The target is a bacterial polymerase beta nucleotidyltransferase domain-containing protein.

Target sequence: MGGIVDLDKQLLEKIVNLILSHKKPEKVVLFGSRAEGSSKKTSDIDIAVFAKDWTSRDFNIVKNCLEEEIATPLKFDVVNFYGLTKESLKTNILKKGRVIYEA

Starting nanobody binder, numbered sequentially along the chain: EVQLVESGGGVVQPGRSLRLSCAASGFFLFLFAMHWVRQAPGKGLEWIGNIDRGGTTNYNPSLKSLVTISRDDSTNTLYLQMNSLRAEDTAIYYCARTSYGSTGPGDIDYWGKGTLVTVSS

Predicted structure:
């Protein structure tokens, strides 16, 4: 088993299961280079969580859980979609992102 | 954005086989239960079957011996294989997605645009 270069099926399932074990969001979207097929071995794993009833604590717990439970040297970037102010990033997530969970 | 695009429809002779494809974009197919549904001219929707997240297939009992649903995760494509086609199989065929953990076609959140299959002698 080599290092993680691209997200595989088992990794994506584990990400979703860990998020759901904490609290059910409306939607979870993989975005950035890994969603667009331009990722490198060192690329972060960029995840947008759509959840109006999550607090900053919820996002911190999920980020920590993902980094602790998933055996990878890569960093997770977990963003609050409803807290984003940059329109180009919101548009990228909506148009180029890949949904990995939707209630 | 989530999209489902069916293809492979057309005019076929009775007794022939046909494989329909459903190309999915904007999500990972293997994370969702996927369905095939058809609508014959002037009729209501008829559920054909599904494939769940684990790859288990379930079929409408009246169609079970005639259809096979499969999924290619590497190409993010859903398939419907239909055998021994008859005139009554003439319909618009739709692929459809349900939300995570859903159990049936009543929970479909996205539909394809459909592909027409005409079985004609």
């Amino acid at each position: 088993m080599g290092g993680i270069v691209d997200l595989d099926k088992q990794l994506l399932e584990k990400i979703v299961n860990l998020i759901l074990s904490h609290k059910k969001p409306e939607k979870v979207v993989l975005f950035g280079s890994r969603a667009e097929g331009s990722s490198k071995k060192t690329s972060d794993i960029d995840i947008a969580v759509f959840a109006k009833d999550w607090t900053s604590r919820d996002f911190n717990i999920v980020k920590n859980c993902l980094e602790e439970e998933i055996a990878t040297p890569l960093k997770f970037d977990v963003v609050n979609f409803y807290g984003l102010t940059k329109e180009s990033l919101k548009t990228n997530i909506l148009k180029k992102g890949r949904v990995i969970y939707e209630a | 954005e989530v999209q489902l695009v069916e293809s492979g429809g057309g005019v076929v002779q009775p007794g022939r086989s046909l494989r329909l494809s459903c190309a999915a974009s904007g999500f990972f197919l293997f994370l969702f239960a996927m369905h095939w549904v058809r609508q014959a001219p002037g009729k209501g929707l008829e559920w054909i079957g599904n494939i769940d997240r684990g790859g288990t297939t379930n079929y409408n009992p009246s169609l079970k011996s005639l259809v096979t649903i499969s999924r290619d995760d590497s190409t993010n494509t859903l398939y419907l294989q239909m055998n021994s086609l008859r005139a009554e199989d003439t319909a618009i065929y739709y692929c459809a997605r349900t939300s995570y953990g859903s159990t049936g076609p009543g929970d479909i959140d996205y539909w394809g645009k459909g592909t027409l299959v005409t079985v004609s002698s």

Every structure and every effect on binding described here is computed rather than measured.

Round 1 tests S99Y in CDR3, with the starting design as the template. Here the substitution lowers predicted binding. The binder's S99 only grazes target E102 and A103, and with tyrosine in its place the complex cannot be modelled with confidence. A bulky ring may be hard to accommodate at this site, although there are no reliable new contacts to confirm it.

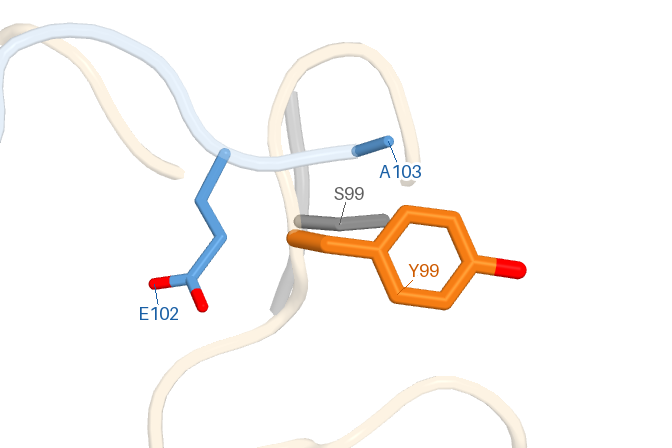
Binder S99Y beside target E102 and A103, with the old side chain gray, the new one orange and target residues blue, as in all the close-ups. Each close-up shows one of several predicted models, with close polar atoms joined by dashes; a bond that most other predictions lack is treated as absent in the text.

Round 2 moves to CDR1. If you make F27W/L31W in this binder, predicted binding goes down sharply. In the template, F27 rests on target V99, and L31 lies against target E13 and I100. The variant has no dependable placement on the target. Both positions stay hydrophobic, so the size of tryptophan is a plausible difficulty, but neither substitution can be blamed individually.

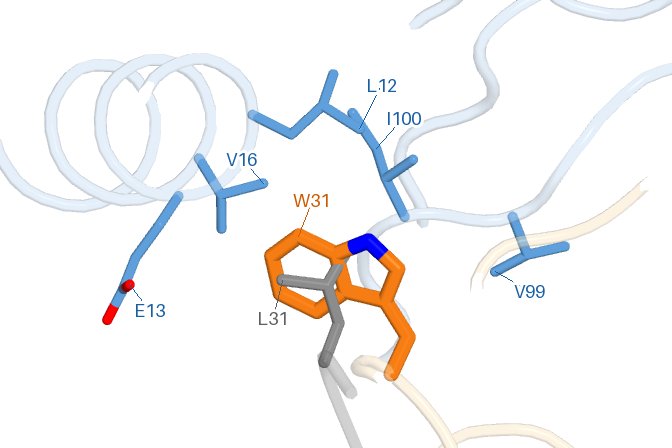
Binder L31W with target L12, E13, V16, V99 and I100.

Carrying G26T in round 3, the binder forms a predicted interaction that is far weaker than the template's. G26 in CDR1 makes a backbone-to-backbone hydrogen bond with V99, in a strand of the target, whereas the threonine variant yields no trustworthy complex. Glycine permits backbone angles that a β-branched residue resists, and pairing with the strand may depend on that freedom.

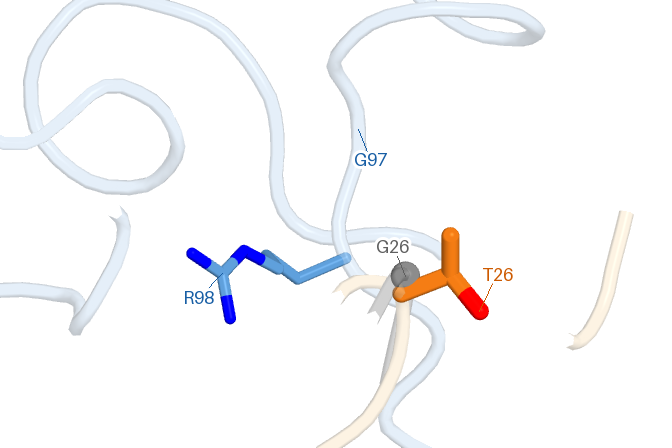
Binder G26T near target G97 and R98.

For R97K/S99W, the CDR3 pair of round 4, predicted affinity is severely compromised. The template's R97 forms a salt bridge with target E102, while its S99 brushes target E102 and A103. How the variant sits is uncertain. Lysine keeps the charge but lacks arginine's forked hydrogen-bonding group, and tryptophan adds considerable bulk; either change could be responsible.

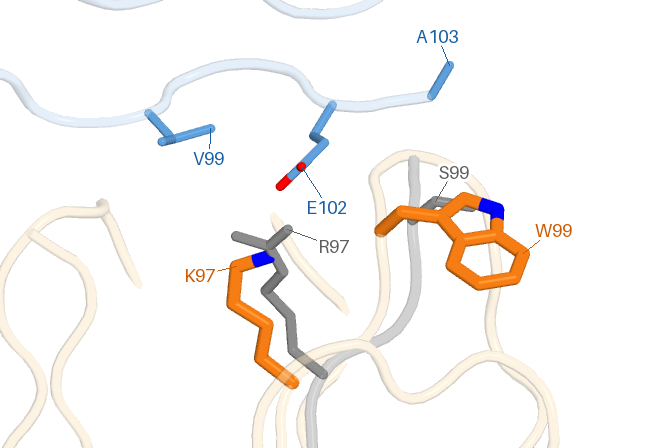
Binder R97K/S99W with target V99, E102 and A103.

With D109L in round 5, the binder is greatly improved in predicted binding relative to the template. D109 in CDR3 holds a negative charge close to the equally negative target E102. Leucine instead packs against that glutamate, whose side chain has a nonpolar stem as well as a charged tip. The likely benefit is the exchange of a repulsion for a favorable contact. D109L is carried forward in the new template.

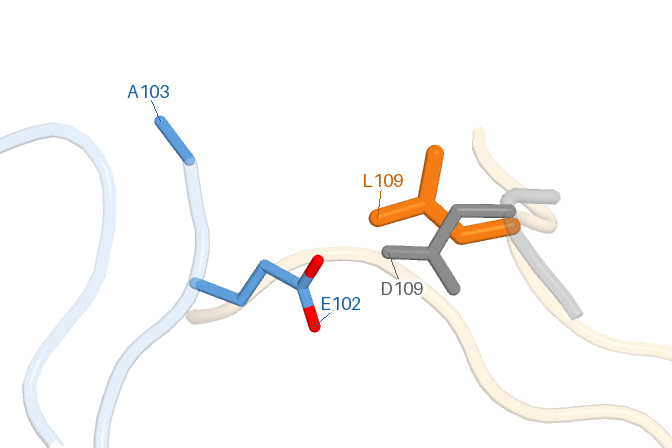
Binder D109L beside target E102 and A103.

In round 6, L109A is predicted to reduce affinity compared with the template. Leucine reaches target E102, but alanine makes no persistent contact with the target. Since both are uncharged, the comparison suggests that leucine's packing has value beyond the removal of aspartate's charge. The template keeps L109.

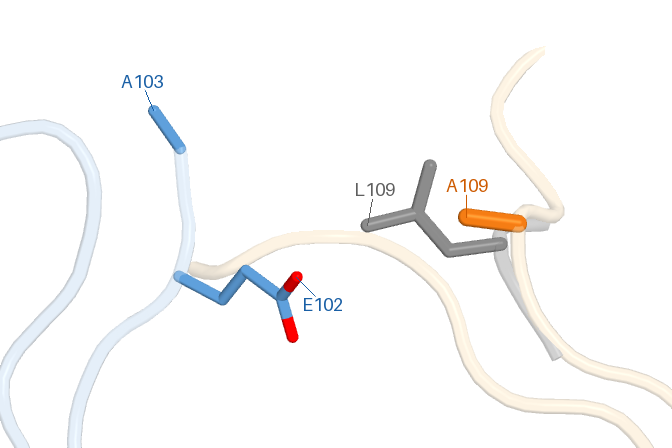
Binder L109A beside target E102 and A103.

Round 7 changes CDR1 and CDR3 together. Here F28M/Y100W lowers predicted binding steeply. The binder's F28 nestles among target L12, L30, R98 and I100; methionine keeps target R98 and I100 and reaches V5, but leaves the leucines. Binder W100 retains tyrosine's packing on target V16, L20 and Y101 and its backbone hydrogen bond with E102.

Meanwhile, target K9 loses its salt bridge to binder D73, gains a backbone hydrogen bond with binder R53 and comes near the like-charged binder R71. Poorer filling of the hollow around binder position 28 is a reasonable explanation, though the pair does not isolate it.

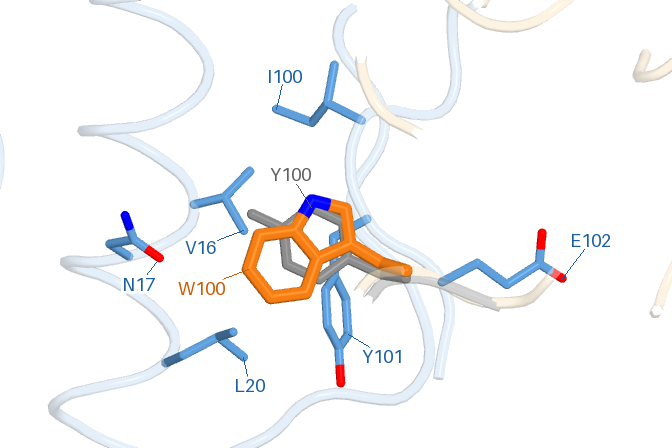
Binder Y100W among target V16, N17, L20, I100, Y101 and E102.

Round 8 returns to S99Y. If you make this substitution in the template containing L109, predicted binding goes far down. Serine now lies against target A103, and so does tyrosine, so the contacts do not explain the loss. Tyrosine is nevertheless disfavored with either aspartate or leucine at binder position 109.

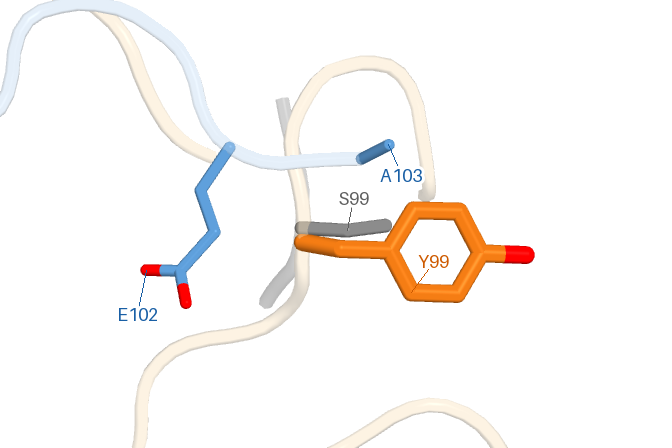
Binder S99Y with target E102 and A103.

Carrying F28L/R97E in round 9, the binder has a much weaker modelled interaction than the template, and no reliable bound arrangement emerges. Leucine removes the aromatic ring that sits among target L12, L30, R98 and I100. Glutamate reverses the charge that pairs with target E102. Reduced packing and charge repulsion are both credible causes, and their shares cannot be separated.

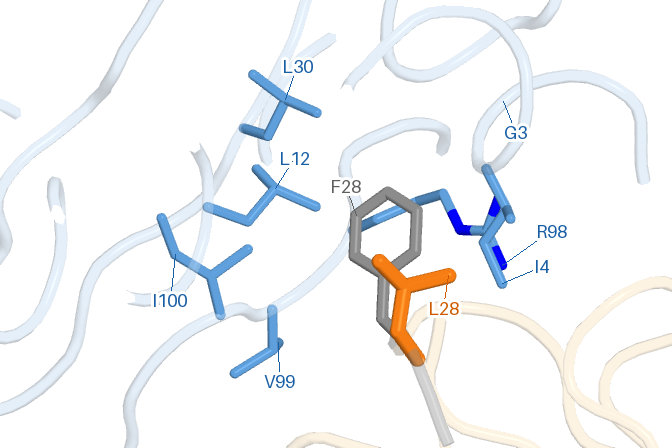
Binder F28L, laid onto the earlier design's pose, with target residues including L12, L30, R98 and I100.

For G104S/P105I in round 10, predicted affinity is improved. Neither CDR3 position has a lasting contact with the target before or after, so direct recognition does not account for the gain. Replacing a flexible glycine and a constrained proline may alter the shapes the loop prefers. Both substitutions join the template.

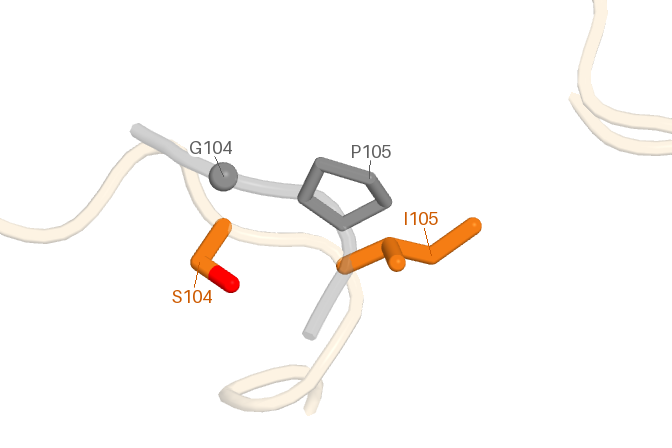
Binder G104S/P105I, with no target residue near enough to be drawn.

With F27M/F28S in round 11, the binder is badly impaired in predicted binding relative to the template. Its F27 had covered target V99 and made a backbone hydrogen bond to R98, while its F28 had engaged target L12, L30, R98 and I100. Without these rings, the binder cannot be positioned convincingly. Small, polar serine seems ill suited to so hydrophobic a site, although methionine may add to the loss.

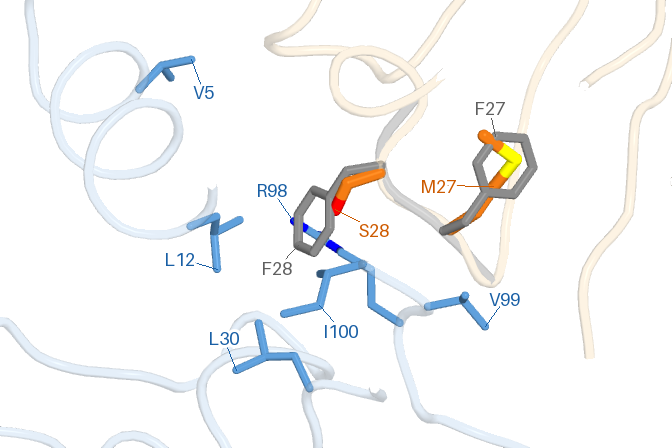
Binder F27M/F28S with target V5, L12, L30, R98, V99 and I100.

In round 12, G101D/S102G is predicted to enhance affinity compared with the template. In CDR3, G101 has no steady target partner, whereas aspartate forms a salt bridge with K24 in a target loop. Binder position 102 makes no lasting contact as either residue, and binder R71 again approaches target K9. The new charge pair plausibly helps, but so might the relocation of glycine within the loop. Both substitutions are carried forward.

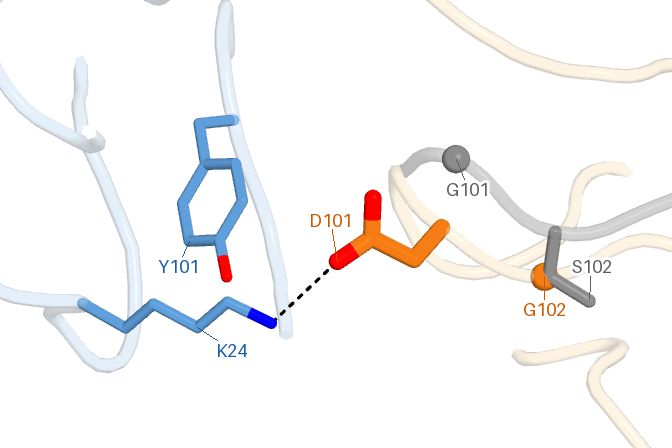
Binder G101D/S102G near target K24 and Y101.

Round 13 brings F32S/Y100G, which lowers predicted binding heavily. The template's F32, in CDR1, lies across target V99, I100 and Y101, and serine maintains none of these contacts. Glycine at binder position 100 keeps the backbone hydrogen bond with target E102 but gives up the packing on V16, L20 and Y101. Backbone pairing appears unable to make up for the loss of both rings.

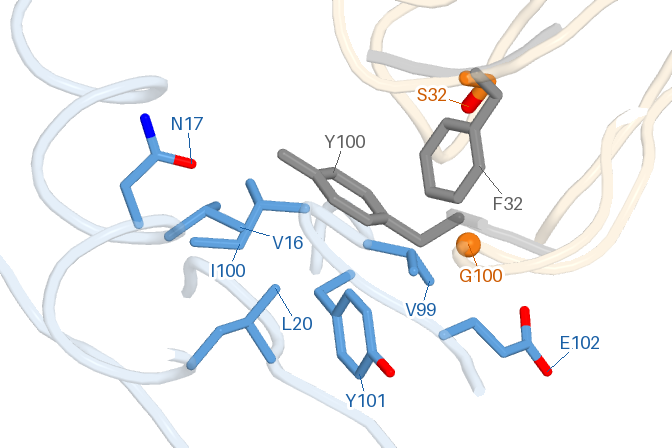
Binder F32S/Y100G with target residues including V16, L20, V99, I100, Y101 and E102.

If you make L31I/Y100F, as in round 14, predicted binding goes down. Isoleucine meets target I100 as leucine does, and phenylalanine preserves tyrosine's packing partners and backbone hydrogen bond. Nearby, binder F32 trades contact with target I100 for E102. Altered branching or the missing hydroxyl may disturb the fit, but such similar contacts leave the cause open.

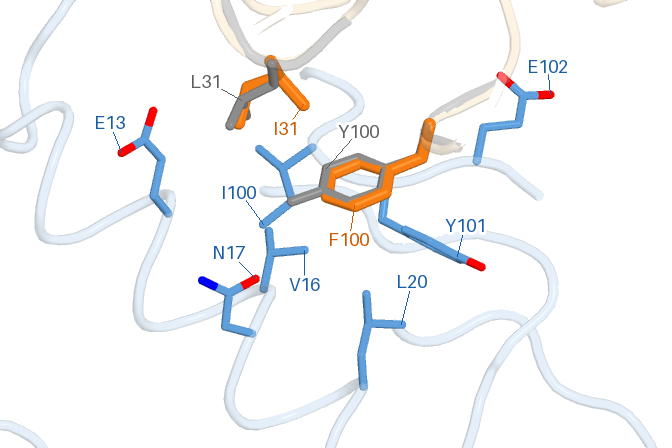
Binder L31I/Y100F with target residues including E13, V16, L20, I100, Y101 and E102.

Carrying L31V/L109Y in round 15, the binder is expected to interact far more weakly than the template. Valine still touches target I100. Tyrosine gives up leucine's contact with target E102, instead lying against A103 and hydrogen-bonding to its backbone. Elsewhere, binder F30, F32 and S99 lose their packing on target E13, I100 and A103, respectively. These scattered losses seem to outweigh the new hydrogen bond, whichever substitution causes them.

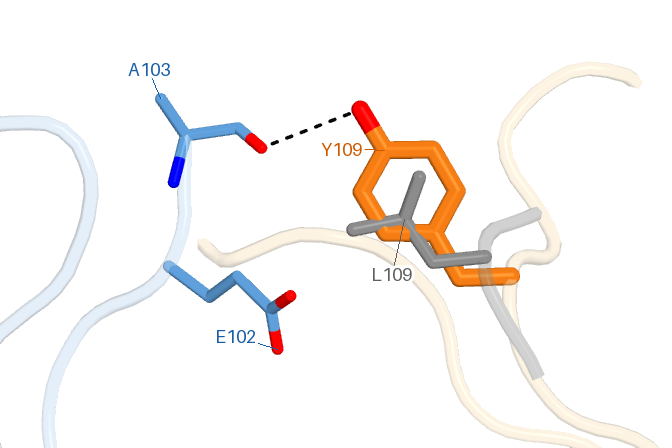
Binder L109Y beside target E102 and A103.

For L109I in round 16, predicted affinity is essentially unaltered. Isoleucine rests on target E102 just as leucine does. Together with the aspartate and alanine results, this suggests that the site suits an aliphatic side chain of sufficient reach, with branching of little consequence. Leucine stays in the template.

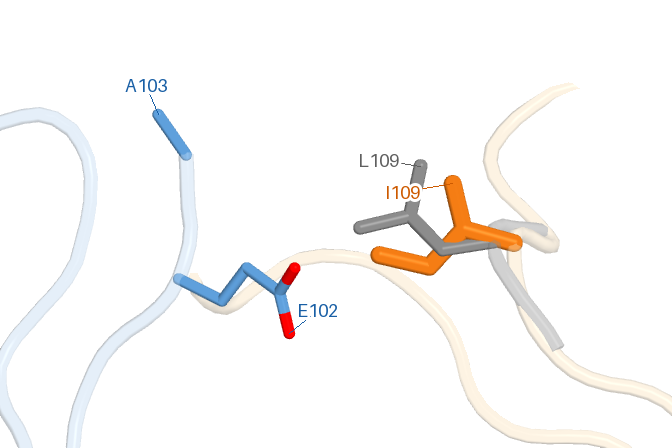
Binder L109I beside target E102 and A103.

With L31M in round 17, the binder is about unchanged in predicted binding. The template's leucine contacts target I100, while flexible methionine also reaches L12 and E13 in the target helix, and binder R53 gains a backbone hydrogen bond to target K9. However, binder F30 leaves target E13, and the salt bridges from binder D73 to target K9 and binder D101 to target K24 disappear. Gains and losses may cancel, and the template retains L31.

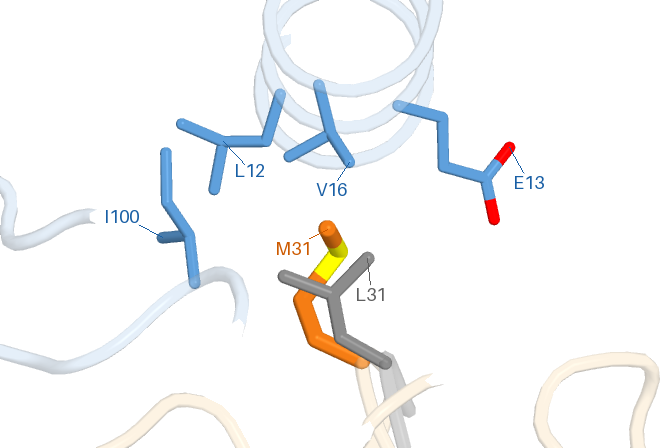
Binder L31M with target L12, E13, V16 and I100.

In round 18, F27E/R97K is predicted to reduce affinity greatly compared with the template. Glutamate keeps the backbone hydrogen bond to target R98 but loses phenylalanine's packing on target V99, which binder V2 now touches. Lysine preserves the salt bridge with target E102. The clearest chemical mismatch is a carboxylate replacing a ring beside valine, although lysine is not shown to be harmless.

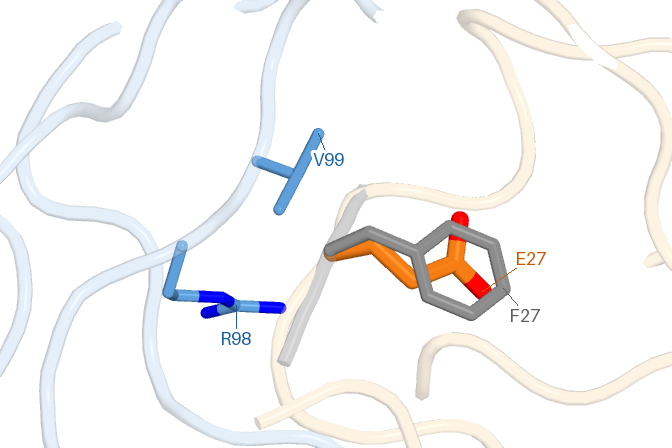
Binder F27E beside target R98 and V99.

Round 19 tests F32E/R97W. Here the pair lowers predicted binding drastically and leaves the bound geometry unresolved. Glutamate puts a charge where phenylalanine covers target V99, I100 and Y101, and tryptophan cannot reproduce arginine's salt bridge with target E102. Each substitution removes chemistry that complements the target, so both may contribute.

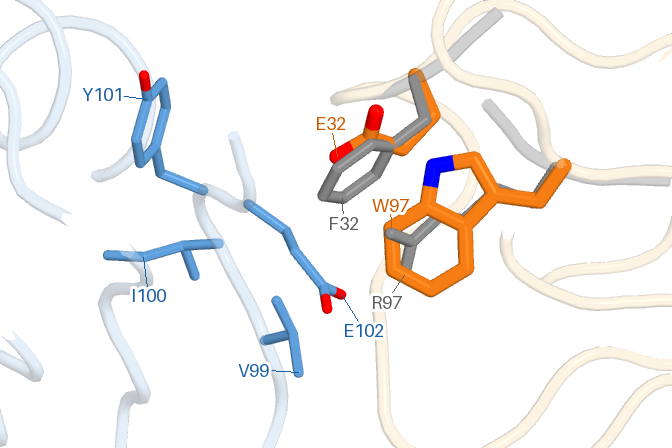
Binder F32E/R97W, laid onto the earlier design's pose, with target V99, I100, Y101 and E102.

The best design overall is the template established in round 12, carrying G101D/S102G/G104S/P105I/D109L. Its interface is modelled with confidence, and its predicted binding is far better than that of the starting design.

Final sequence: EVQLVESGGGVVQPGRSLRLSCAASGFFLFLFAMHWVRQAPGKGLEWIGNIDRGGTTNYNPSLKSLVTISRDDSTNTLYLQMNSLRAEDTAIYYCARTSYDGTSIGDILYWGKGTLVTVSS

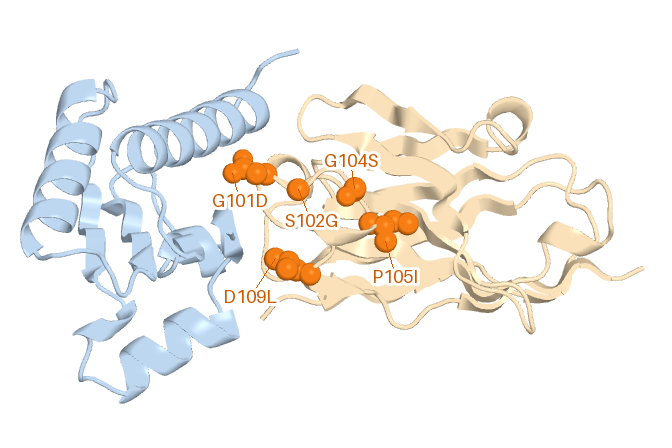
The whole final complex, with the target pale blue, the binder pale orange and side chains that differ from the start shown as orange spheres.

Against this target, the predictions favor a binder that pairs its backbone with the target strand from R98 to E102 and covers the adjoining hydrophobic surface with aromatic rings. In CDR1, that means glycine at position 26 and phenylalanines at 27, 28 and 32, with leucine or methionine at 31. In CDR3, Y100 spans the target's helix and strand. The evidence for these rings comes from paired substitutions, so it supports the group more firmly than any one member. Binder E1, F30, D73 and Y110 also contact the target, but their preferences are untested.

Around this core, the predictions favor complementary charge and moderate size: binder R97 opposite target E102, leucine or isoleucine at binder position 109 against the same glutamate, and a small serine at binder position 99. They also favor the binder pairs D101/G102, whose aspartate reaches target K24, and S104/I105, which may act through loop shape. The changes to avoid in the binder are an acidic residue beside target E102, threonine at 26, a large ring at 99, shortening 109 to alanine, and stripping away the aromatic side chains of the core.